# Reading an antibody interface with a Ribonuclease 3 domain

A tyrosine sits in a loop just beyond a strand of alternating isoleucines and glycines. It marks our site on the target, the DRBM domain of Ribonuclease 3 from Azobacteroides pseudotrichonymphae genomovar. CFP2.

Target: NFKSKLFEWCQKHKILLQFQTLENFTDNNRNVVFQIQALLNNHIAGIGIGYSKRESQQHASQMTWRKIRT

Starting antibody Fv: VH: QVQLQESGPGLVKPSQTLSLTCSFSGFSFSSSGVIVGWIRQPSGKGLEWLAHINSKDEKDYNPSLKSRLTISKDTSKNQVSLKITSVTAADTAVYFCAHENSLYFSFDYWGQGTLVTVSS VL: DIQMTQSTSSLSASVGDRVTITCRASQSIYYLLNWYQQKPGKAVKLLIYYFSDLQSGVPSRFSGSGSGTDYTLTISSLQQEDFATYFCQQGRSWPLTFGQGTKLEIK

Computed backbone of the complex, before any changes:
């Protein structure tokens, strides 16, 4: 999926991929929500949101990969 | 396939209570995380969020209208109801119900809307 | 309350034009910005959620961008069916609030 695609692309191109957790907040069901940035060589490339760090990383990776593909 | 439909009285006299019902299919409050909300649009004007209710019966209301609004649900009938007390001409609007995404707070599926006119 | 401002209430454009509609929040909304299309006599349609994610079934000529308080909806090549009113909406805090709308008209 997108996290795996992004990881492979970054390895191929020797780019450092990092994820940084932003402030958490609460959805309208009172669940904790995570917002995470994907950074490529310390530059913000995508942002994602989800109910876990893993889910948020997947969303951030999808957004980042979409930018790379274009 | 998600569908929502509003029903209401069409015409309501000032000072009365406006009662609206949203009937839906393609999802159910028996599932966790389901949210249905109400939005209205006065003629020629923008959209105003009114209230929403989730599967756990948790509710939020627009503070500007909170004293006059009551939202409730009937899980077995797949219905959400909204009451607005003490209506005036300012409550004349098209009323929409919509499925609300819990994470993005987006209204991803809307009913067609029902016009309610407050007039003597 | 978070105020959502669409600075342009009406915009004239021709088929094939690139159109940009802007939306400004009175405070940071952390990408929780959604866009809707409304045509007379039809249900409101979600176009973009989470500032830039395209709703299923929405043509790829629609795109969203922005950060902080400033967000945009772009139509890359305007089609006849795109003449409608467009609303932004913040999902950061209650009450959920909408911009006043931008009506896109044929020139």
């Amino acid at each position: 999926n997108f996290k795996s695609k992004l990881f492979e692309w970054c390895q191929k191109h020797k780019i450092l991929l990092q994820f940084q957790t932003l402030e958490n907040f609460t959805d309208n069901n009172r669940n904790v929500v995570f917002q995470i940035q994907a950074l490529l060589n310390n530059h913000i490339a995508g942002i994602g949101i989800g109910y876990s760090k893993r889910e948020s990383q997947q969303h951030a990776s999808q957004m980042t990969w979409r930018k790379i593909r274009t | 396939q998600v569908q929502l439909q509003e029903s209401g009285p069409g015409l309501v006299k000032p000072s009365q209570t406006l009662s609206l019902t949203c009937s839906f299919s393609g999802f159910s409050f028996s599932s966790s995380g389901v949210i249905v909300g109400w939005i209205r649009q006065p003629s020629g004007k923008g959209l105003e969020w009114l209230a929403h209710i989730n599967s756990k019966d948790e509710k939020d209301y627009n503070p500007s209208l909170k004293s006059r609004l009551t939202i409730s649900k009937d899980t077995s009938k797949n219905q959400v109801s909204l009451k607005i007390t003490s209506v005036t001409a300012a409550d004349t609007a098209v009323y929409f119900c919509a499925h609300e995404n819990s994470l993005y707070f987006s209204f991803d599926y809307w009913g067609q809307g029902t016009l309610v006119t407050v007039s003597s | 309350d978070i105020q959502m401002t669409q600075s342009t209430s009406s915009l004239s454009a021709s088929v094939g034009d690139r159109v940009t509609i802007t939306c400004r929040a009175s405070q940071s909304i952390y990408y929780l910005l959604n866009w809707y299309q409304q045509k007379p006599g039809k249900a409101v349609k979600l176009l973009i959620y989470y500032f830039s994610d395209l709703q299923s079934g929405v043509p790829s000529r629609f795109s969203g961008s922005g950060s902080g308080t400033d967000y945009t909806l772009t139509i890359s090549s305007l089609q006849q069916e795109d003449f409608a009113t467009y609303f932004c909406q913040q999902g950061r805090s209650w009450p959920l609030t909408f911009g006043q709308g931008t009506k896109l008209e044929i020139k």

All structures and effects on binding here are computational predictions, not measurements. Binder residues are marked HC (heavy chain) or LC (light chain), and unmarked residues belong to the target. Numbering is sequential along each chain. Each variant is built on the best design so far, called the template.

## 1. LC S52N

LC Ser52, in CDR-L2, grazes the target's helical Met63. With this mutation, predicted affinity falls, and the template stays. The variant has no reliable pose, and so marginal a contact does not explain the loss.

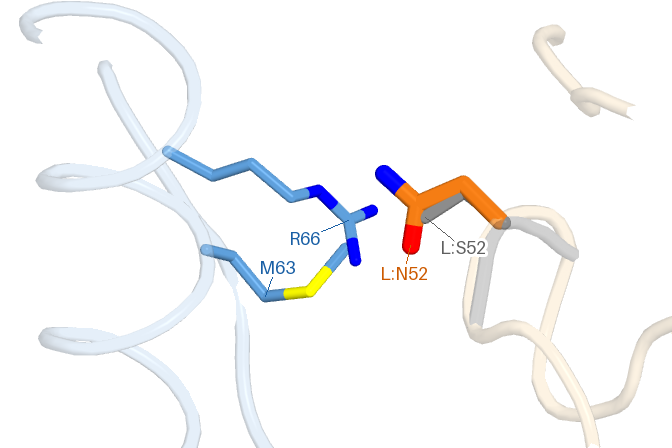
LC S52N laid onto the template's pose near Met63 and Arg66, with the old side chain gray, the new one orange and target residues blue. Each close-up shows one of several predicted models, with close polar atoms joined by dashes; the discussion ignores those that don't recur across predictions.

## 2. LC L32V

LC Leu32, in CDR-L1, rests against Phe25 and Ile49. Valine appears to impair predicted binding and is dropped. No dependable pose emerges, but the shorter side chain may fail to reach these hydrophobic strand residues.

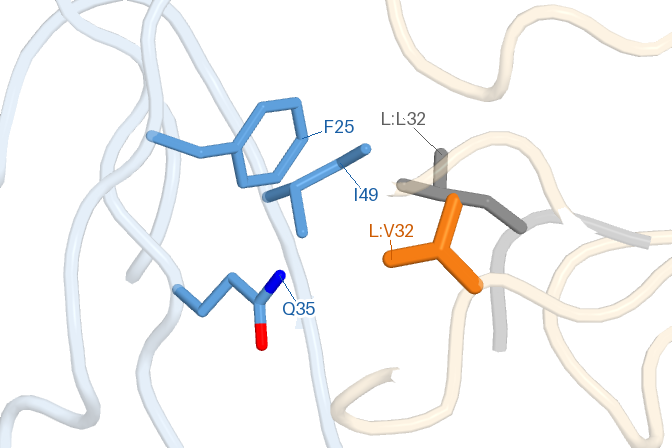
LC L32V with target Phe25, Gln35 and Ile49.

## 3. HC E58D

HC Glu58, in CDR-H2, has no persistent target contact. The aspartate variant is predicted to bind more loosely than the template, so glutamate stays. Its placement is uncertain, and the contacts offer no explanation.

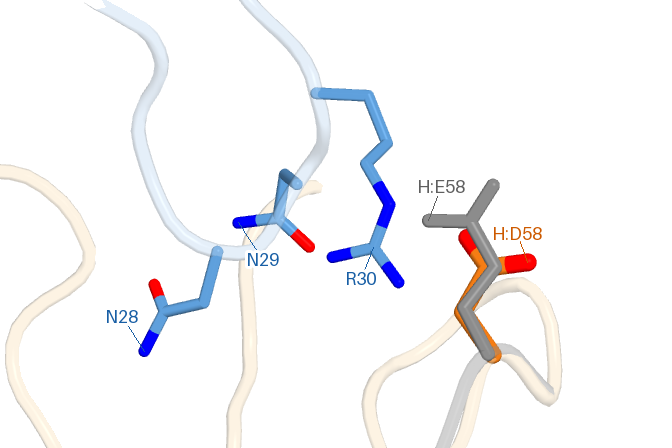
HC E58D laid onto the template's pose, with target Asn28, Asn29 and Arg30.

## 4. LC Y30S

LC Tyr30, in CDR-L1, hydrogen-bonds to Gln35 through its backbone. With serine, modelled binding rises sharply, and this variant becomes the template.

LC Ser30 keeps the backbone bond and adds a hydrogen bond to Glu23, which also gains a salt bridge with LC Arg92. The small hydroxyl side chain probably lets polar partners gather around this acid. That seems to outweigh the lost packing of LC Phe51 on Ile47 and LC Asp53 on Met63.

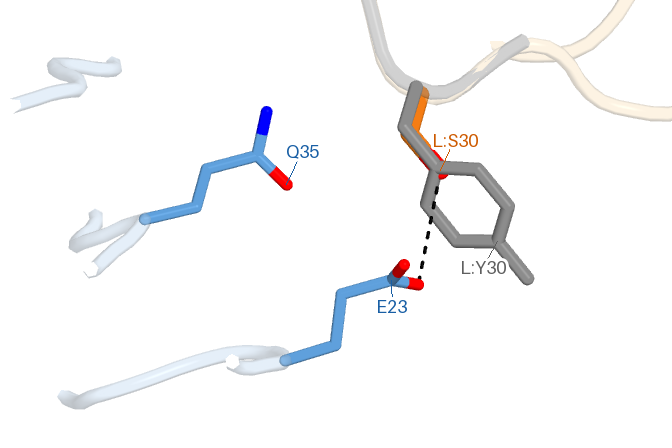
LC Y30S with target Glu23 and Gln35.

## 5. HC L103I

HC Leu103, in CDR-H3, nestles against Val33, Ile49, Gly50 and Tyr51. Changing it to isoleucine lowers predicted affinity, so leucine is retained.

Isoleucine reaches Ile49 and Tyr51 but loses Val33 and Gly50, although HC Tyr104 now meets His59 and LC Leu32 meets Ile49. Branching nearer the backbone probably fits less well into the space over the glycine.

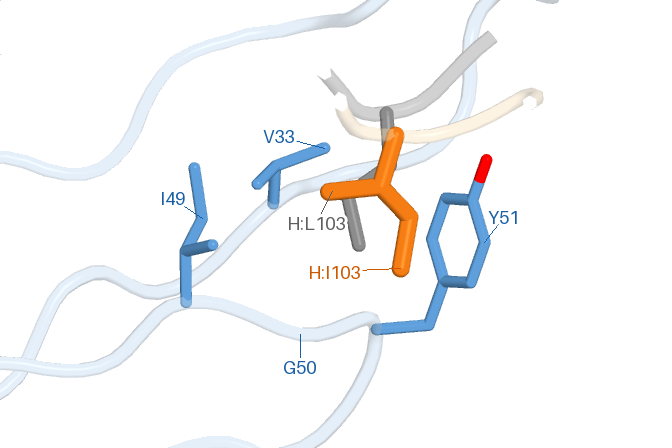
HC L103I with target Val33, Ile49, Gly50 and Tyr51.

## 6. HC L103T

Threonine replaces the same leucine on the patch around Gly50. The mutation appears to impair modelled binding severely and is discarded. No trustworthy pose results. Threonine branches like isoleucine but is smaller and polar, so it may sacrifice both fit and hydrophobic burial.

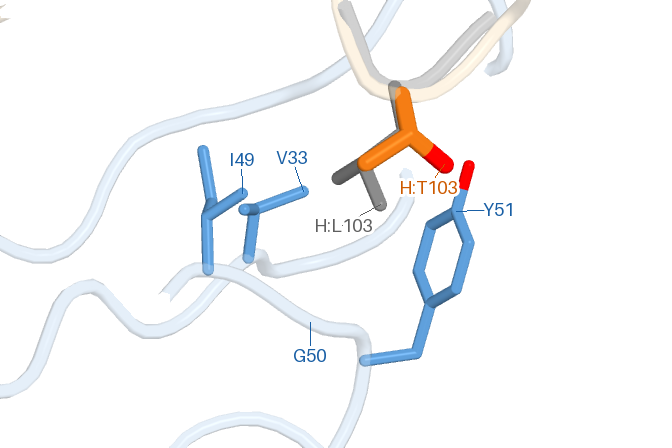
HC L103T laid onto the template's pose, with target Val33, Ile49, Gly50 and Tyr51.

## 7. HC L103R + LC D53G

HC Leu103 covers that patch, while LC Asp53, in CDR-L2, hydrogen-bonds to His59 and forms a salt bridge with Arg66. The resulting variant is a looser predicted binder than the template and is set aside.

The antibody docks differently, with HC Arg103 against Phe25 and LC Gly53 just brushing Asn28. A charge on the hydrophobic patch, the loss of the helix contacts, or both could be responsible.

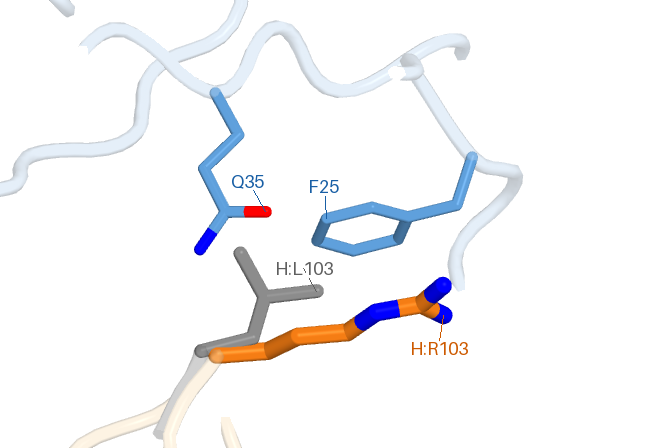
HC L103R with target Phe25 and Gln35, the old binder laid onto the new pose.

## 8. HC L103Q

Glutamine takes the place of HC Leu103 against Val33, Ile49, Gly50 and Tyr51. Computed binding drops steeply, and the template stands. The variant cannot be placed confidently. Glutamine has enough length, so the likely problem is burying a polar amide on a largely nonpolar surface.

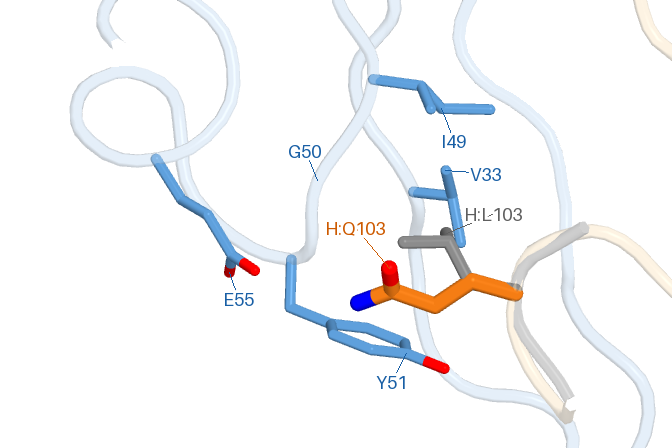
HC L103Q laid onto the template's pose, with target Val33, Ile49, Gly50, Tyr51 and Glu55.

## 9. LC Y50F

LC Tyr50, in CDR-L2, hydrogen-bonds to Gln35 and lies across Ile47, Gly48, Ile49 and His59. The phenylalanine variant is expected to engage the target about as strongly as the template, which is kept.

The ring preserves that packing and adds Met63, while LC Phe51 regains Ile47. The hydroxyl's bond is probably either dispensable or offset by the added packing.

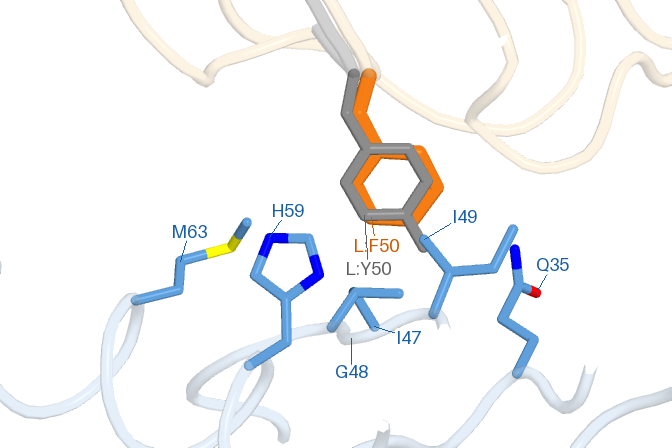
LC Y50F with target Gln35, Ile47, Gly48, Ile49, His59 and Met63.

## 10. HC F105D

HC Phe105, in CDR-H3, leans on Asp27 and Asn28. With aspartate, predicted affinity holds steady, and the template is unchanged.

HC Asp105 hydrogen-bonds to Asn28, and the HC Leu103 backbone bonds to Tyr51. Placing a negative charge near Asp27 may cancel these gains.

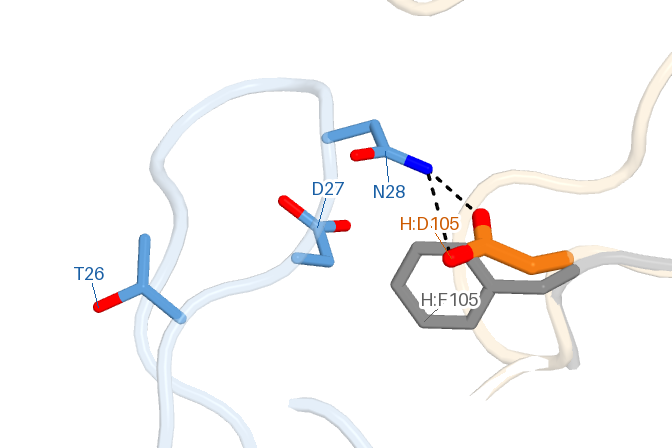
HC F105D with target Thr26, Asp27 and Asn28.

## 11. HC I35G

HC Ile35, in CDR-H1, touches Asn28. Removing its side chain appears to leave predicted binding about the same, and the mutation is not carried forward.

Glycine makes no lasting contact, and hydrogen bonds from HC Glu100 to Asn28 and HC Ser102 to Tyr51 disappear. New packing of HC Tyr104 on His59 and LC Leu32 on Ile49 may compensate.

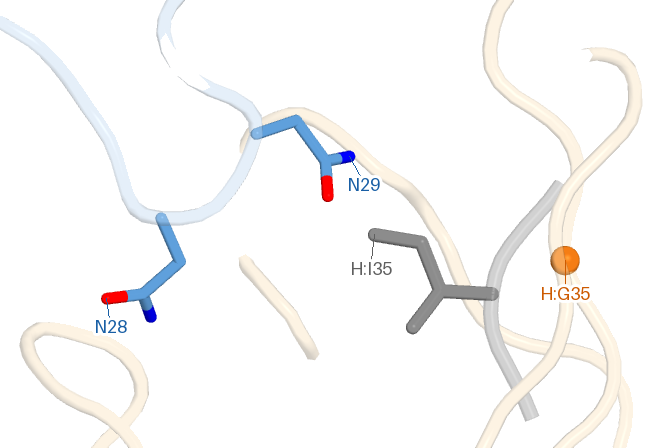
HC I35G with target Asn28 and Asn29.

## 12. HC F105Q

Glutamine replaces the HC Phe105 ring beside Asp27 and Asn28. This variant is a tighter predicted binder and becomes the template.

HC Gln105 rests on Asn28 and hydrogen-bonds to its backbone, while the HC Leu103 backbone bonds to Tyr51. Aspartate also brings that Tyr51 bond, so glutamine's advantage more likely lies in offering a longer polar side chain with no charge to repel Asp27.

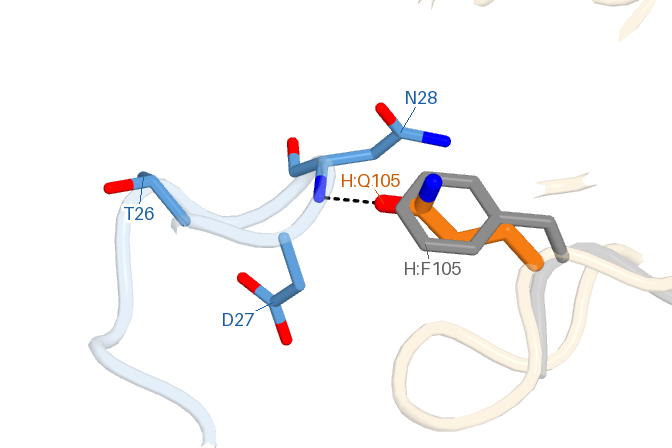
HC F105Q with target Thr26, Asp27 and Asn28.

## 13. LC W94L + LC L96N

LC Trp94 and LC Leu96, in CDR-L3, both only skim Asn28. With the pair mutated, modelled binding rises, and both mutations enter the template.

LC Leu94 still only grazes Asn28, and LC Asn96 has no stable contact. HC Lys56 gains a hydrogen bond to the Asn29 backbone, while HC Gln105 loses its bond to the Asn28 backbone. The benefit may be an indirect adjustment around this target loop, and neither mutation can be credited alone.

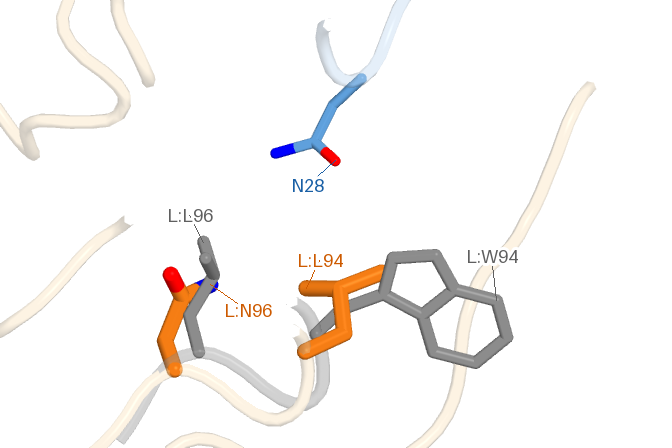
LC W94L + LC L96N with target Asn28.

## 14. HC H52Q

HC His52, in CDR-H2, sits against Asn28. The glutamine variant is predicted to engage the target about as strongly as the template, so histidine stays.

Glutamine scarcely reaches Asn28, and HC Asn54 loses its bond to that residue's backbone. In apparent compensation, HC Glu58 forms a salt bridge with Arg30, HC Gln105 meets Asp27 and LC Leu94 settles against Asn28.

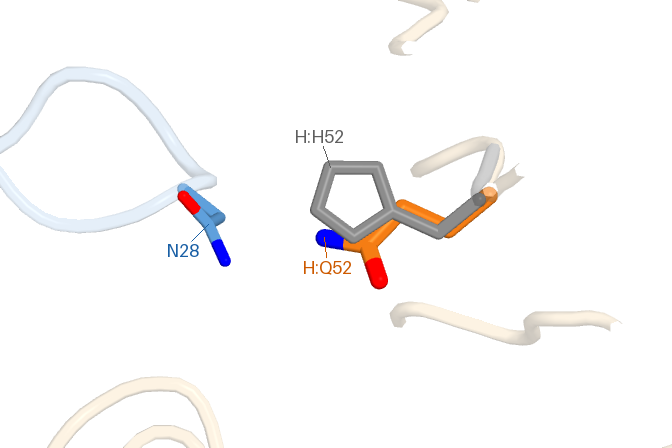
HC H52Q with target Asn28.

## 15. LC Y50I

In this template, LC Tyr50 covers Ile47, Gly48, Ile49 and His59 and hydrogen-bonds to Gln35 and the Gly48 backbone. With isoleucine, predicted affinity falls, and tyrosine is retained.

LC Ile50 touches only Ile49. LC Ser30 loses Glu23, LC Phe51 loses Met63 and LC Asp53 loses Arg66, though HC Ser102 gains Asp27 and HC Gln105 gains Phe25. Since phenylalanine is tolerated, a broad ring spanning strand and helix is probably what matters.

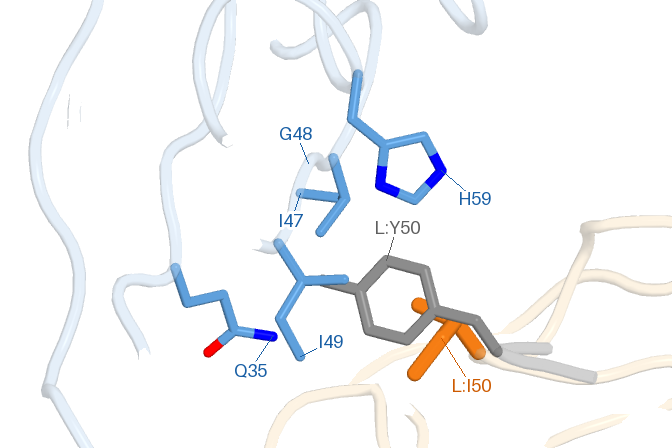
LC Y50I with target Gln35, Ile47, Gly48, Ile49 and His59.

## What the target wants

The best design is variant 13, carrying HC F105Q + LC Y30S + LC W94L + LC L96N. It has a confidently modelled interface and is predicted to bind far better than the start.

Final sequence: VH: QVQLQESGPGLVKPSQTLSLTCSFSGFSFSSSGVIVGWIRQPSGKGLEWLAHINSKDEKDYNPSLKSRLTISKDTSKNQVSLKITSVTAADTAVYFCAHENSLYQSFDYWGQGTLVTVSS VL: DIQMTQSTSSLSASVGDRVTITCRASQSISYLLNWYQQKPGKAVKLLIYYFSDLQSGVPSRFSGSGSGTDYTLTISSLQQEDFATYFCQQGRSLPNTFGQGTKLEIK

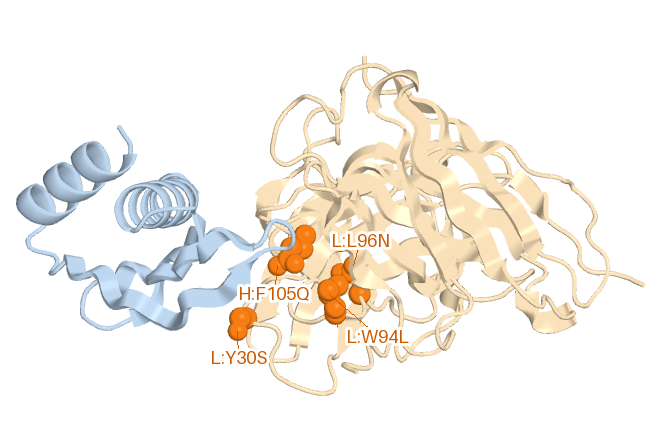
The final complex, with the target pale blue, the binder pale orange and side chains that differ from the start as orange spheres.

The predictions favor a hydrophobic center over the target's isoleucine and glycine strand: leucine at HC 103 and an aromatic ring at LC 50, with LC Leu32 against nearby Phe25. Around it they favor polar partners, notably a small serine at LC 30 facing Glu23 and a neutral glutamine at HC 105 facing Asn28. LC Leu94 and LC Asn96 are favored as a pair, while HC 35 and HC 52 tolerate the substitutions tried.

They disfavor polar or beta-branched residues at HC 103, losing the ring at LC 50 and shortening LC Leu32. They also favor keeping LC Ser52 and HC Glu58, where sparse starting contacts give no warning of the predicted cost of a change.